Researcher: The site on this collagen alpha-1(XIV) chain-like protein from Euteleosteomorpha mixes greasy strand residues with glutamates, glutamines and other polar groups. How does a nanobody cover the former while accommodating the latter?

The target sequence is: MLSTEQIRWCLWAPLVLLALVSSFPSKAQGQVPAPRRLRFKVLSPSKLLASWKEPKGDFDSYLFLYNSIPGGQQREIIVSKSDTKVLITDYNPSKDYTVNVIAVSGSEQSRPLQGRHKG

The starting nanobody is: QVKLEESGGGLVQAGRSLRLSCAASEHNYIILTMGWFRQAPGKERESVAVIRSFRGSTSYADSVKGRFTISRDNAKKTLYLQMNSLKPEDTAVYYCAAGNLIWGPYDSWGQGTQVTVSS

Folding the sequences together gives this model.
């Protein structure tokens, strides 16, 4: 079942045919360079530091997602391209955390850099 | 993929309001976009409203702008569509959709809920 939006997102099906002419640079998701080497450090019983290395290449900003398990509360933070860390100040050491860091460029995104921190 | 269950559909008089809900039942899936789509008899399915994790951006079909509001409760992983000032042309099966890409495509769809607006 393909939606109209999937077709628009994949508009480059016709442009894939056009790209035969030019190695067209219209790239699928994951062509924005991904962040690297996600790491965690517990700073206190209420603070968890997540850090990563910036992507190799151009991007505009990050989308930082974290969710606690069980009973998850997904949080979403936009992070400046100049930053490579987020301090989670609502850390609960009895819960596990799943983190995803996504580099964003215009309306394109990288593959997620995923990590899990066991509490 | 994530399992989606719509609720809140029904028969309603023109000019009245209805609120649709869509509950996501999988907790290990990262939802970056959710949307409401609708399909009237004999017509193609169309996008109604979309909400994305990046910058909280929303978009609406022109036919519903100002009358419908999409919102999301990230803690409950629940998507809502508040439908005000309903018209007979809003009669359709409404589908919830979700994806792990900010700008689509969607890979998860609900079974749909019928909304019927009588004169």

Modeller: All the structures and binding effects here come from computation, not measurement. Numbering runs sequentially along each chain, with no antibody scheme. In the starting model, the binder's CDR1 lies against target Leu65, Asn100 and Ile102, CDR2 meets Leu63, Glu76, Ile78 and Val104, and CDR3 reaches the loop from Ser107 to Gln109. Each candidate is made from the running best and compared with it.

Researcher: Binder Gly104, in CDR3, only grazes target Trp9. Does G104E leave predicted binding intact?

Modeller: No, it is predicted to impair binding, and the starting design stays the running best. The candidate has no reliable placement on the target. The loop may need glycine's flexibility, or it may dislike the added charge.

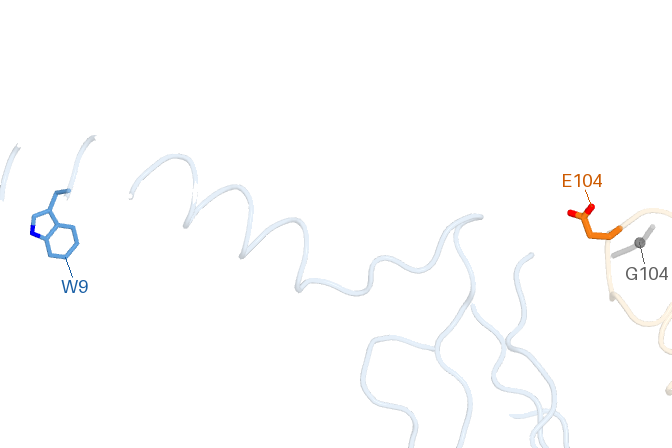
G104E near target Trp9, with the old side chain gray, the new one orange and target residues blue, as in all the close-ups. Here and below, any dashes link polar atoms that lie close in one sampled model; some don't hold up in repeat predictions, and the text doesn't count them.

Researcher: Binder Ile30, in CDR1, rests against target Asn100. I'm tempted to drop I30L from the panel. Would that mean missing a better predicted binder?

Modeller: Yes, keep it; it is predicted to bind far better and becomes the running best. Leu30 still meets target Asn100 and also reaches Leu65. Leucine branches farther from the backbone than isoleucine, which probably puts its methyl groups within reach of that hydrophobic neighbour.

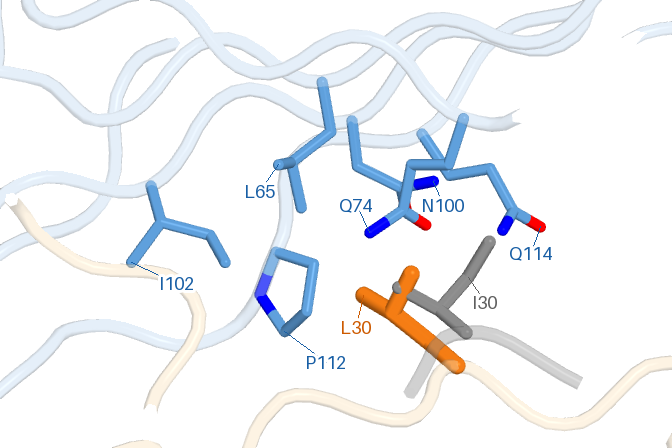
I30L with target Leu65, Asn100, Ile102 and Pro112.

Researcher: The binder's Ile102, in CDR3, touches target Leu63 and Gln109 and makes a backbone hydrogen bond to Gln109. Is the binder expected to bind better with I102F?

Modeller: No, far worse in the prediction, with no dependable docking arrangement. Phenylalanine is hydrophobic too, but its broad ring may not fit where the backbone has to approach Gln109.

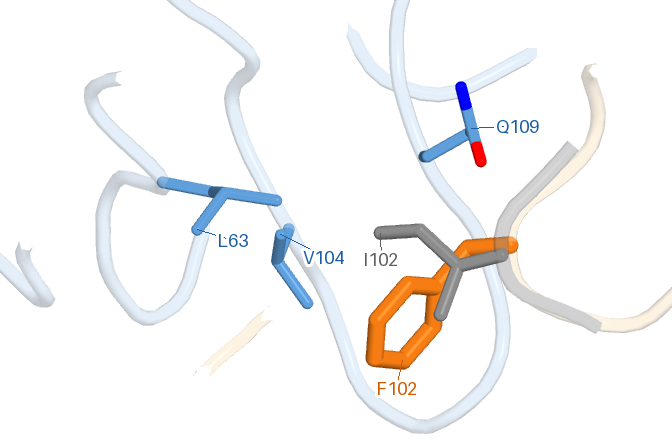
I102F laid onto the earlier design's pose, with target Leu63, Val104 and Gln109.

Researcher: The binder's Asn100, also in CDR3, just brushes target Gln109. Does N100H preserve binding in the model?

Modeller: Yes, predicted binding is essentially untouched, and the running best keeps asparagine. His100 makes no lasting contact with the target, so this side chain probably contributes little directly.

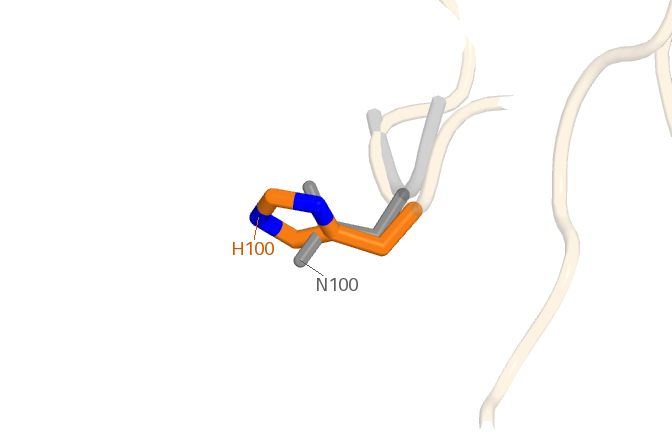
N100H, with no target residue close enough to be drawn.

Researcher: Binder Trp103, in CDR3, lies across target Val104, Ser107 and Glu108. If I dropped W103E, would I miss a better predicted binder?

Modeller: No, drop it; computed binding declines sharply, and the model cannot settle on a complex. Glutamate gives up the wide indole surface and would bring a negative charge near target Glu108. Both could contribute.

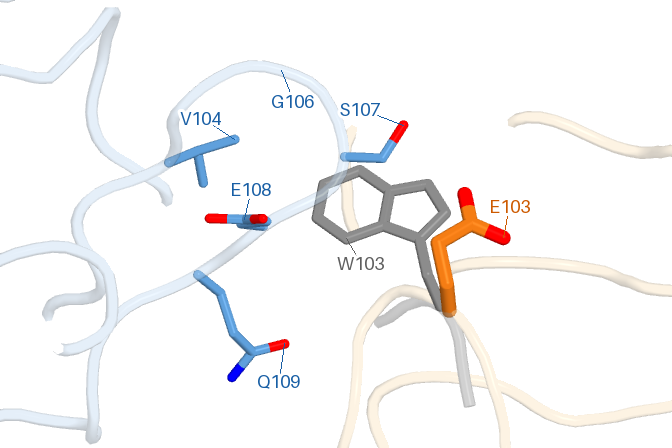
W103E laid onto the earlier design's pose, with target Val104, Ser107 and Glu108.

Researcher: Binder Ser53, in CDR2, hydrogen-bonds to target Glu76. Does predicted binding improve with S53D?

Modeller: No, it is far worse, and the binder's position becomes uncertain. Serine's hydroxyl can donate a hydrogen bond to a carboxylate. Aspartate normally cannot, and it would probably repel Glu76 as well.

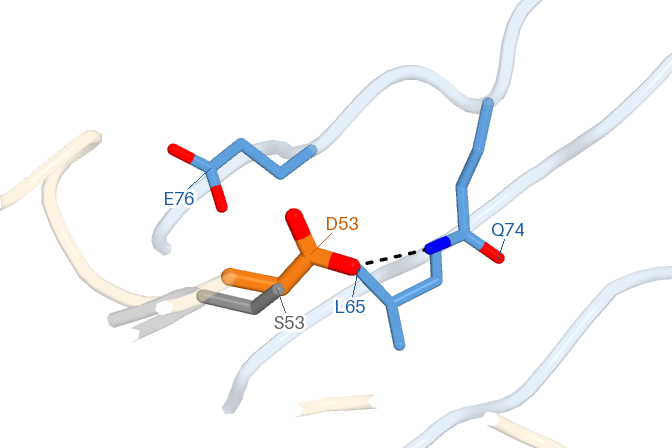
S53D with target Leu65, Gln74 and Glu76.

Researcher: Binder Leu32, in CDR1, sits against the target's Ile102. Does L32Y leave modelled binding intact?

Modeller: No, it is predicted to impair binding severely, and no trustworthy pose emerges. Tyrosine's long ring and hydroxyl may be too much for a hydrophobic spot that accommodates leucine.

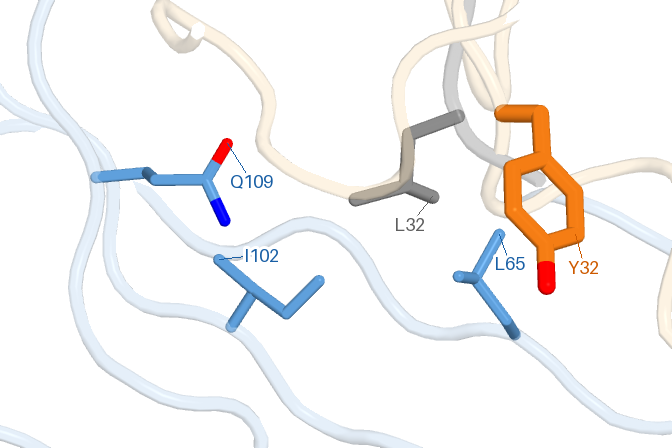
L32Y laid onto the earlier design's pose, with target Leu65, Ile102 and Gln109.

Researcher: Back to the binder's Ile102, against target Leu63 and Gln109. Would leaving out I102R mean missing a better predicted binder?

Modeller: No, leave it out; predicted binding falls steeply, with no clear placement. Arginine would bring a long, charged side chain up to nonpolar Leu63. Together with the phenylalanine result, this suggests a need for something both compact and hydrophobic.

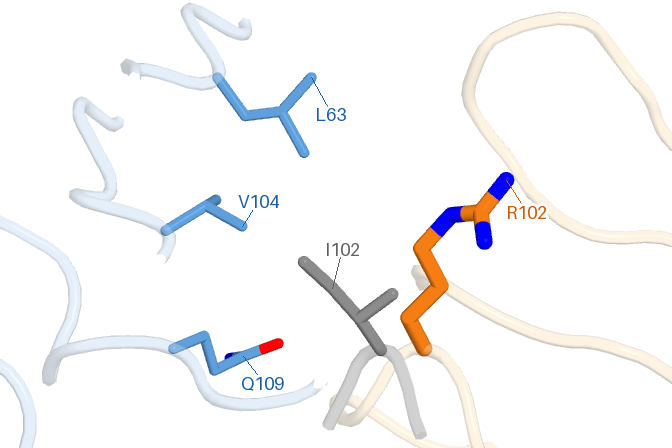
I102R with target Leu63, Val104 and Gln109.

Researcher: Binder Leu30 touches target Leu65 and Asn100. Is the binder predicted to bind better with L30P?

Modeller: No, it is predicted to bind worse. Pro30 keeps target Asn100 but loses Leu65, probably because its ring folds back onto the backbone and lacks reach. Binder Leu32 picks up Leu65, and binder Asn28 gains a hydrogen bond to target Thr98 and a backbone one to Gln114, but these apparently do not compensate.

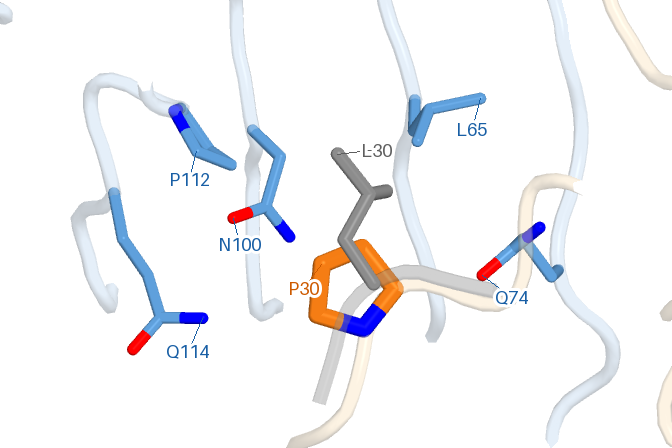
L30P with target Leu65, Asn100 and Pro112, the old binder laid onto the new pose.

Researcher: At binder Leu32, which contacts the target's Ile102, does L32I preserve predicted binding?

Modeller: No, it weakens binding in the model. Ile32 only skims target Leu65, Ile102 and Gln109. The isomers are equally large, so the likely cause is shape, with the earlier branch making a looser fit. Binder Asn100 gains a backbone hydrogen bond to target Gln109 and binder Leu101 leans on that residue, yet the candidate still falls short.

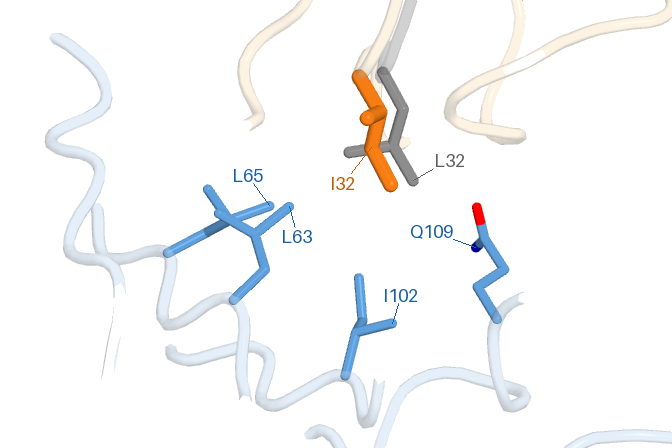
L32I with target Leu63, Leu65, Ile102 and Gln109.

Researcher: Binder Arg52, in CDR2, has no persistent contact with the target. I'm tempted to drop R52N. Would I miss a better predicted binder?

Modeller: Yes, keep it; it is predicted to bind better and joins I30L in the running best. Asn52 has no persistent contact either, but neighbouring binder Ser53 now nestles against target Glu76. The smaller residue may let CDR2 settle more closely, though the contacts do not establish the cause.

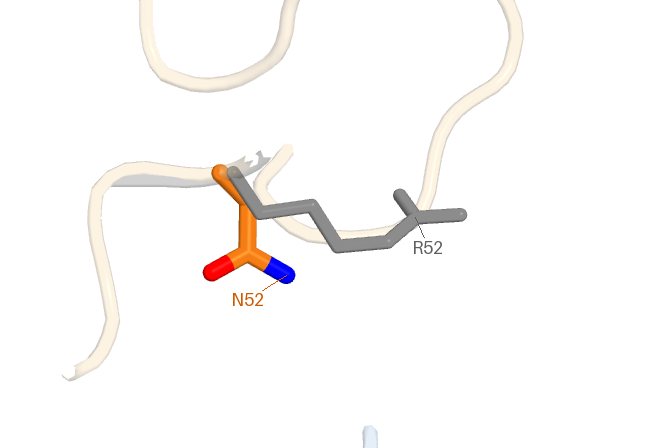
R52N, with no target residue close enough to be drawn.

Researcher: Binder Leu32 still rests on the target's Ile102. Is binding expected to be better with L32F?

Modeller: No, the prediction is far worse, without a credible pose. Phenylalanine lacks tyrosine's hydroxyl and fares badly too, which points to the ring's bulk. With isoleucine also losing, the position seems to select for leucine's particular shape.

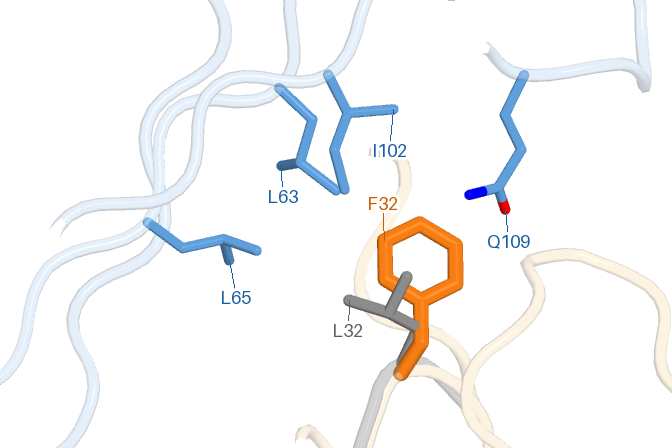
L32F laid onto the earlier design's pose, with target Leu63, Leu65, Ile102 and Gln109.

Researcher: Binder Arg55, in CDR2, lies along target Ile78. Does R55H leave computed binding intact?

Modeller: No, it greatly impairs predicted binding. His55 still touches Ile78, but the binder shifts on the target, and its Leu32 gains contact with target Leu65. Arginine's long, flexible chain may reach Ile78 without disturbing the rest of the interface, although the contacts alone do not explain so large a loss.

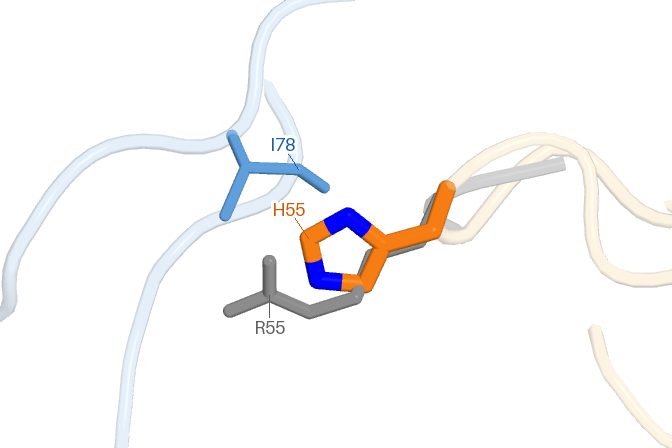
R55H with target Ile78.

Researcher: Binder Trp103 covers target Val104, Ser107 and Glu108. Would dropping W103Y cost me a better predicted binder?

Modeller: No, drop it; modelled binding declines a great deal. Tyr103 keeps Ser107 but loses Val104 and Glu108. Since this neutral aromatic and glutamate both fare badly, the breadth of tryptophan's fused rings is probably what matters.

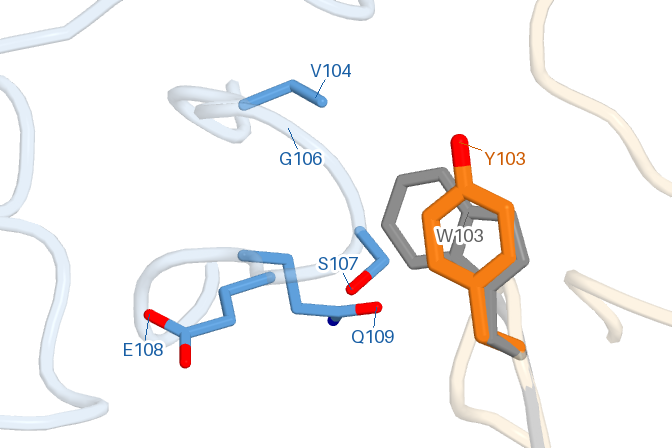
W103Y with target Val104, Ser107 and Glu108.

Researcher: In the running best, binder Leu30 touches target Leu65, Asn100 and Pro112. Does the binder do better with L30T?

Modeller: No, it is predicted to bind far worse. Thr30 stays against target Asn100 and hydrogen-bonds to it, and binder Asn74 gains a hydrogen bond to target Glu76, but position 30 loses Leu65 and Pro112. Isoleucine, proline and threonine all miss Leu65 and all trail leucine, so nonpolar reach seems more valuable here than added hydrogen bonds.

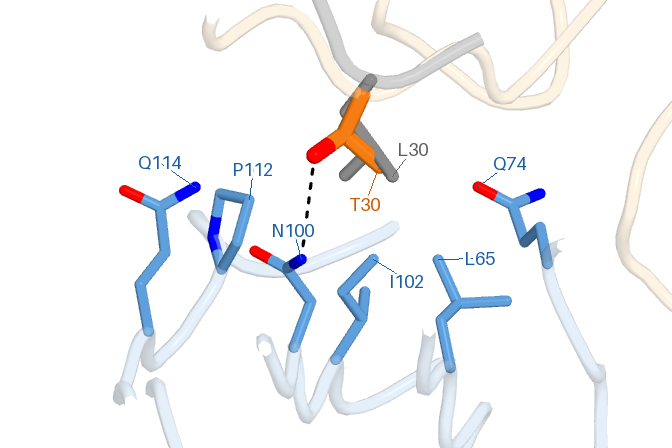
L30T with target Leu65, Asn100 and Pro112.

Researcher: Binder Leu101, in CDR3, now leans on target Gln109. Does L101R leave predicted binding intact?

Modeller: Yes, and it improves predicted binding, so the running best now carries I30L/R52N/L101R. Arg101 keeps Gln109 and also reaches target Gln29. A long side chain with a polar tip plausibly suits these glutamines better than leucine does, though the model shows no hydrogen bond or salt bridge from it.

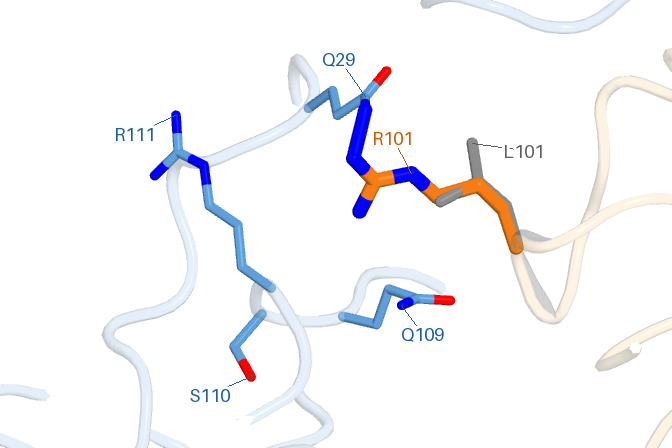
L101R with target Gln29, Gln109, Ser110 and Arg111, the old binder laid onto the new pose.

Researcher: Next door, the binder's Ile102 retains target Leu63 and Gln109, including the backbone hydrogen bond. On this background, would dropping I102R mean missing a better predicted binder?

Modeller: No, drop it; predicted binding again declines steeply, and the pose is unresolved. Adjacent positions can face different chemistry: binder residue 101 meets glutamines, whereas residue 102 also meets Leu63, where a charge is probably unwelcome.

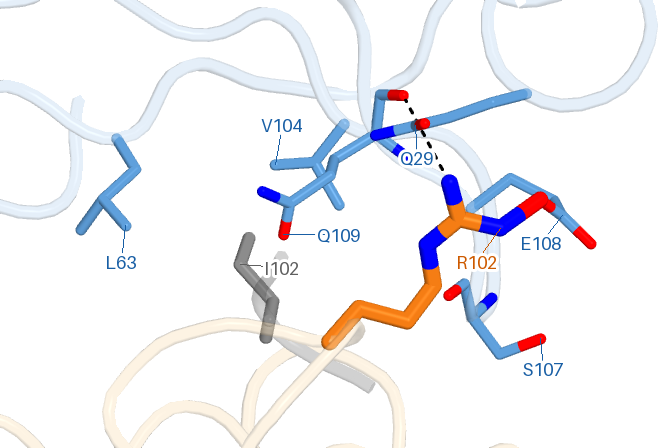
I102R with target Leu63, Val104, Glu108 and Gln109.

Researcher: Binder Pro105, in CDR3, has no stable contact with the target in the running best. Is binding predicted to be better with P105W?

Modeller: No, worse in the model. Trp105 finds no stable partner, and binder Arg101 loses its contact with target Gln109. Proline may help hold CDR3 in shape, so replacing it could disturb contacts elsewhere in the loop.

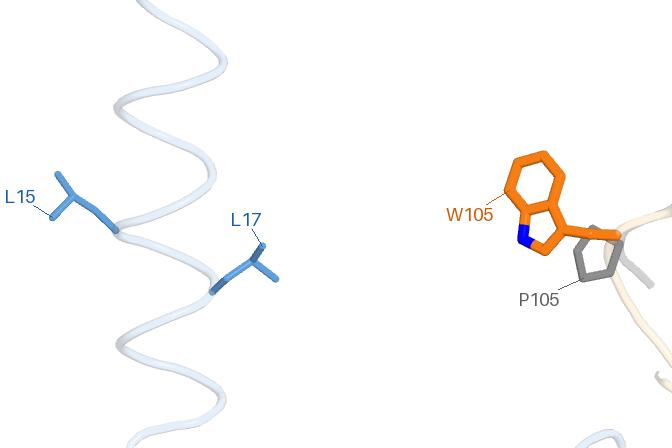
P105W with target Leu15 and Leu17.

Researcher: Which design comes out best overall?

Modeller: The one carrying I30L/R52N/L101R. It is predicted to bind far better than the starting nanobody, and its interface is modelled with confidence.

Its sequence is: QVKLEESGGGLVQAGRSLRLSCAASEHNYLILTMGWFRQAPGKERESVAVINSFRGSTSYADSVKGRFTISRDNAKKTLYLQMNSLKPEDTAVYYCAAGNRIWGPYDSWGQGTQVTVSS

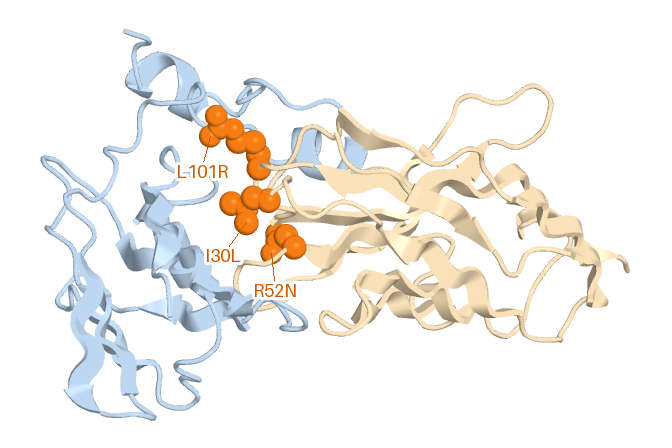
The whole final complex, with the target pale blue, the binder pale orange and the side chains that differ from the start as orange spheres.

Researcher: What does this target want from a binder?

Modeller: The predictions favor closely fitted aliphatic side chains on its hydrophobic strands: binder Leu30 against target Leu65, Asn100 and Pro112, binder Leu32 against target Ile102, and binder Ile102 against target Leu63, with a backbone hydrogen bond to Gln109. They also favor a broad tryptophan at binder position 103, spanning target Val104, Ser107 and Glu108.

Around target Glu76, the preferred design has a small hydrogen-bond donor, binder Ser53, and a salt bridge from framework Arg72. Binder Phe54 and Arg55 cover target Ile78, though the roles of Phe54 and Arg72 are untested by mutation. Arginine is favored at binder position 101, among the target's glutamines, and asparagine at 52, while Gly104 and Pro105 are best retained, perhaps for loop shape.

The binder changes that the predictions disfavor are aromatic rings at 32 or 102, arginine at 102, acidic residues at 53, 103 or 104, and shorter or smaller replacements at 30, 55 or 103. Even swapping leucine for isoleucine costs predicted binding at 30 and 32, so shape needs as much attention as hydrophobicity.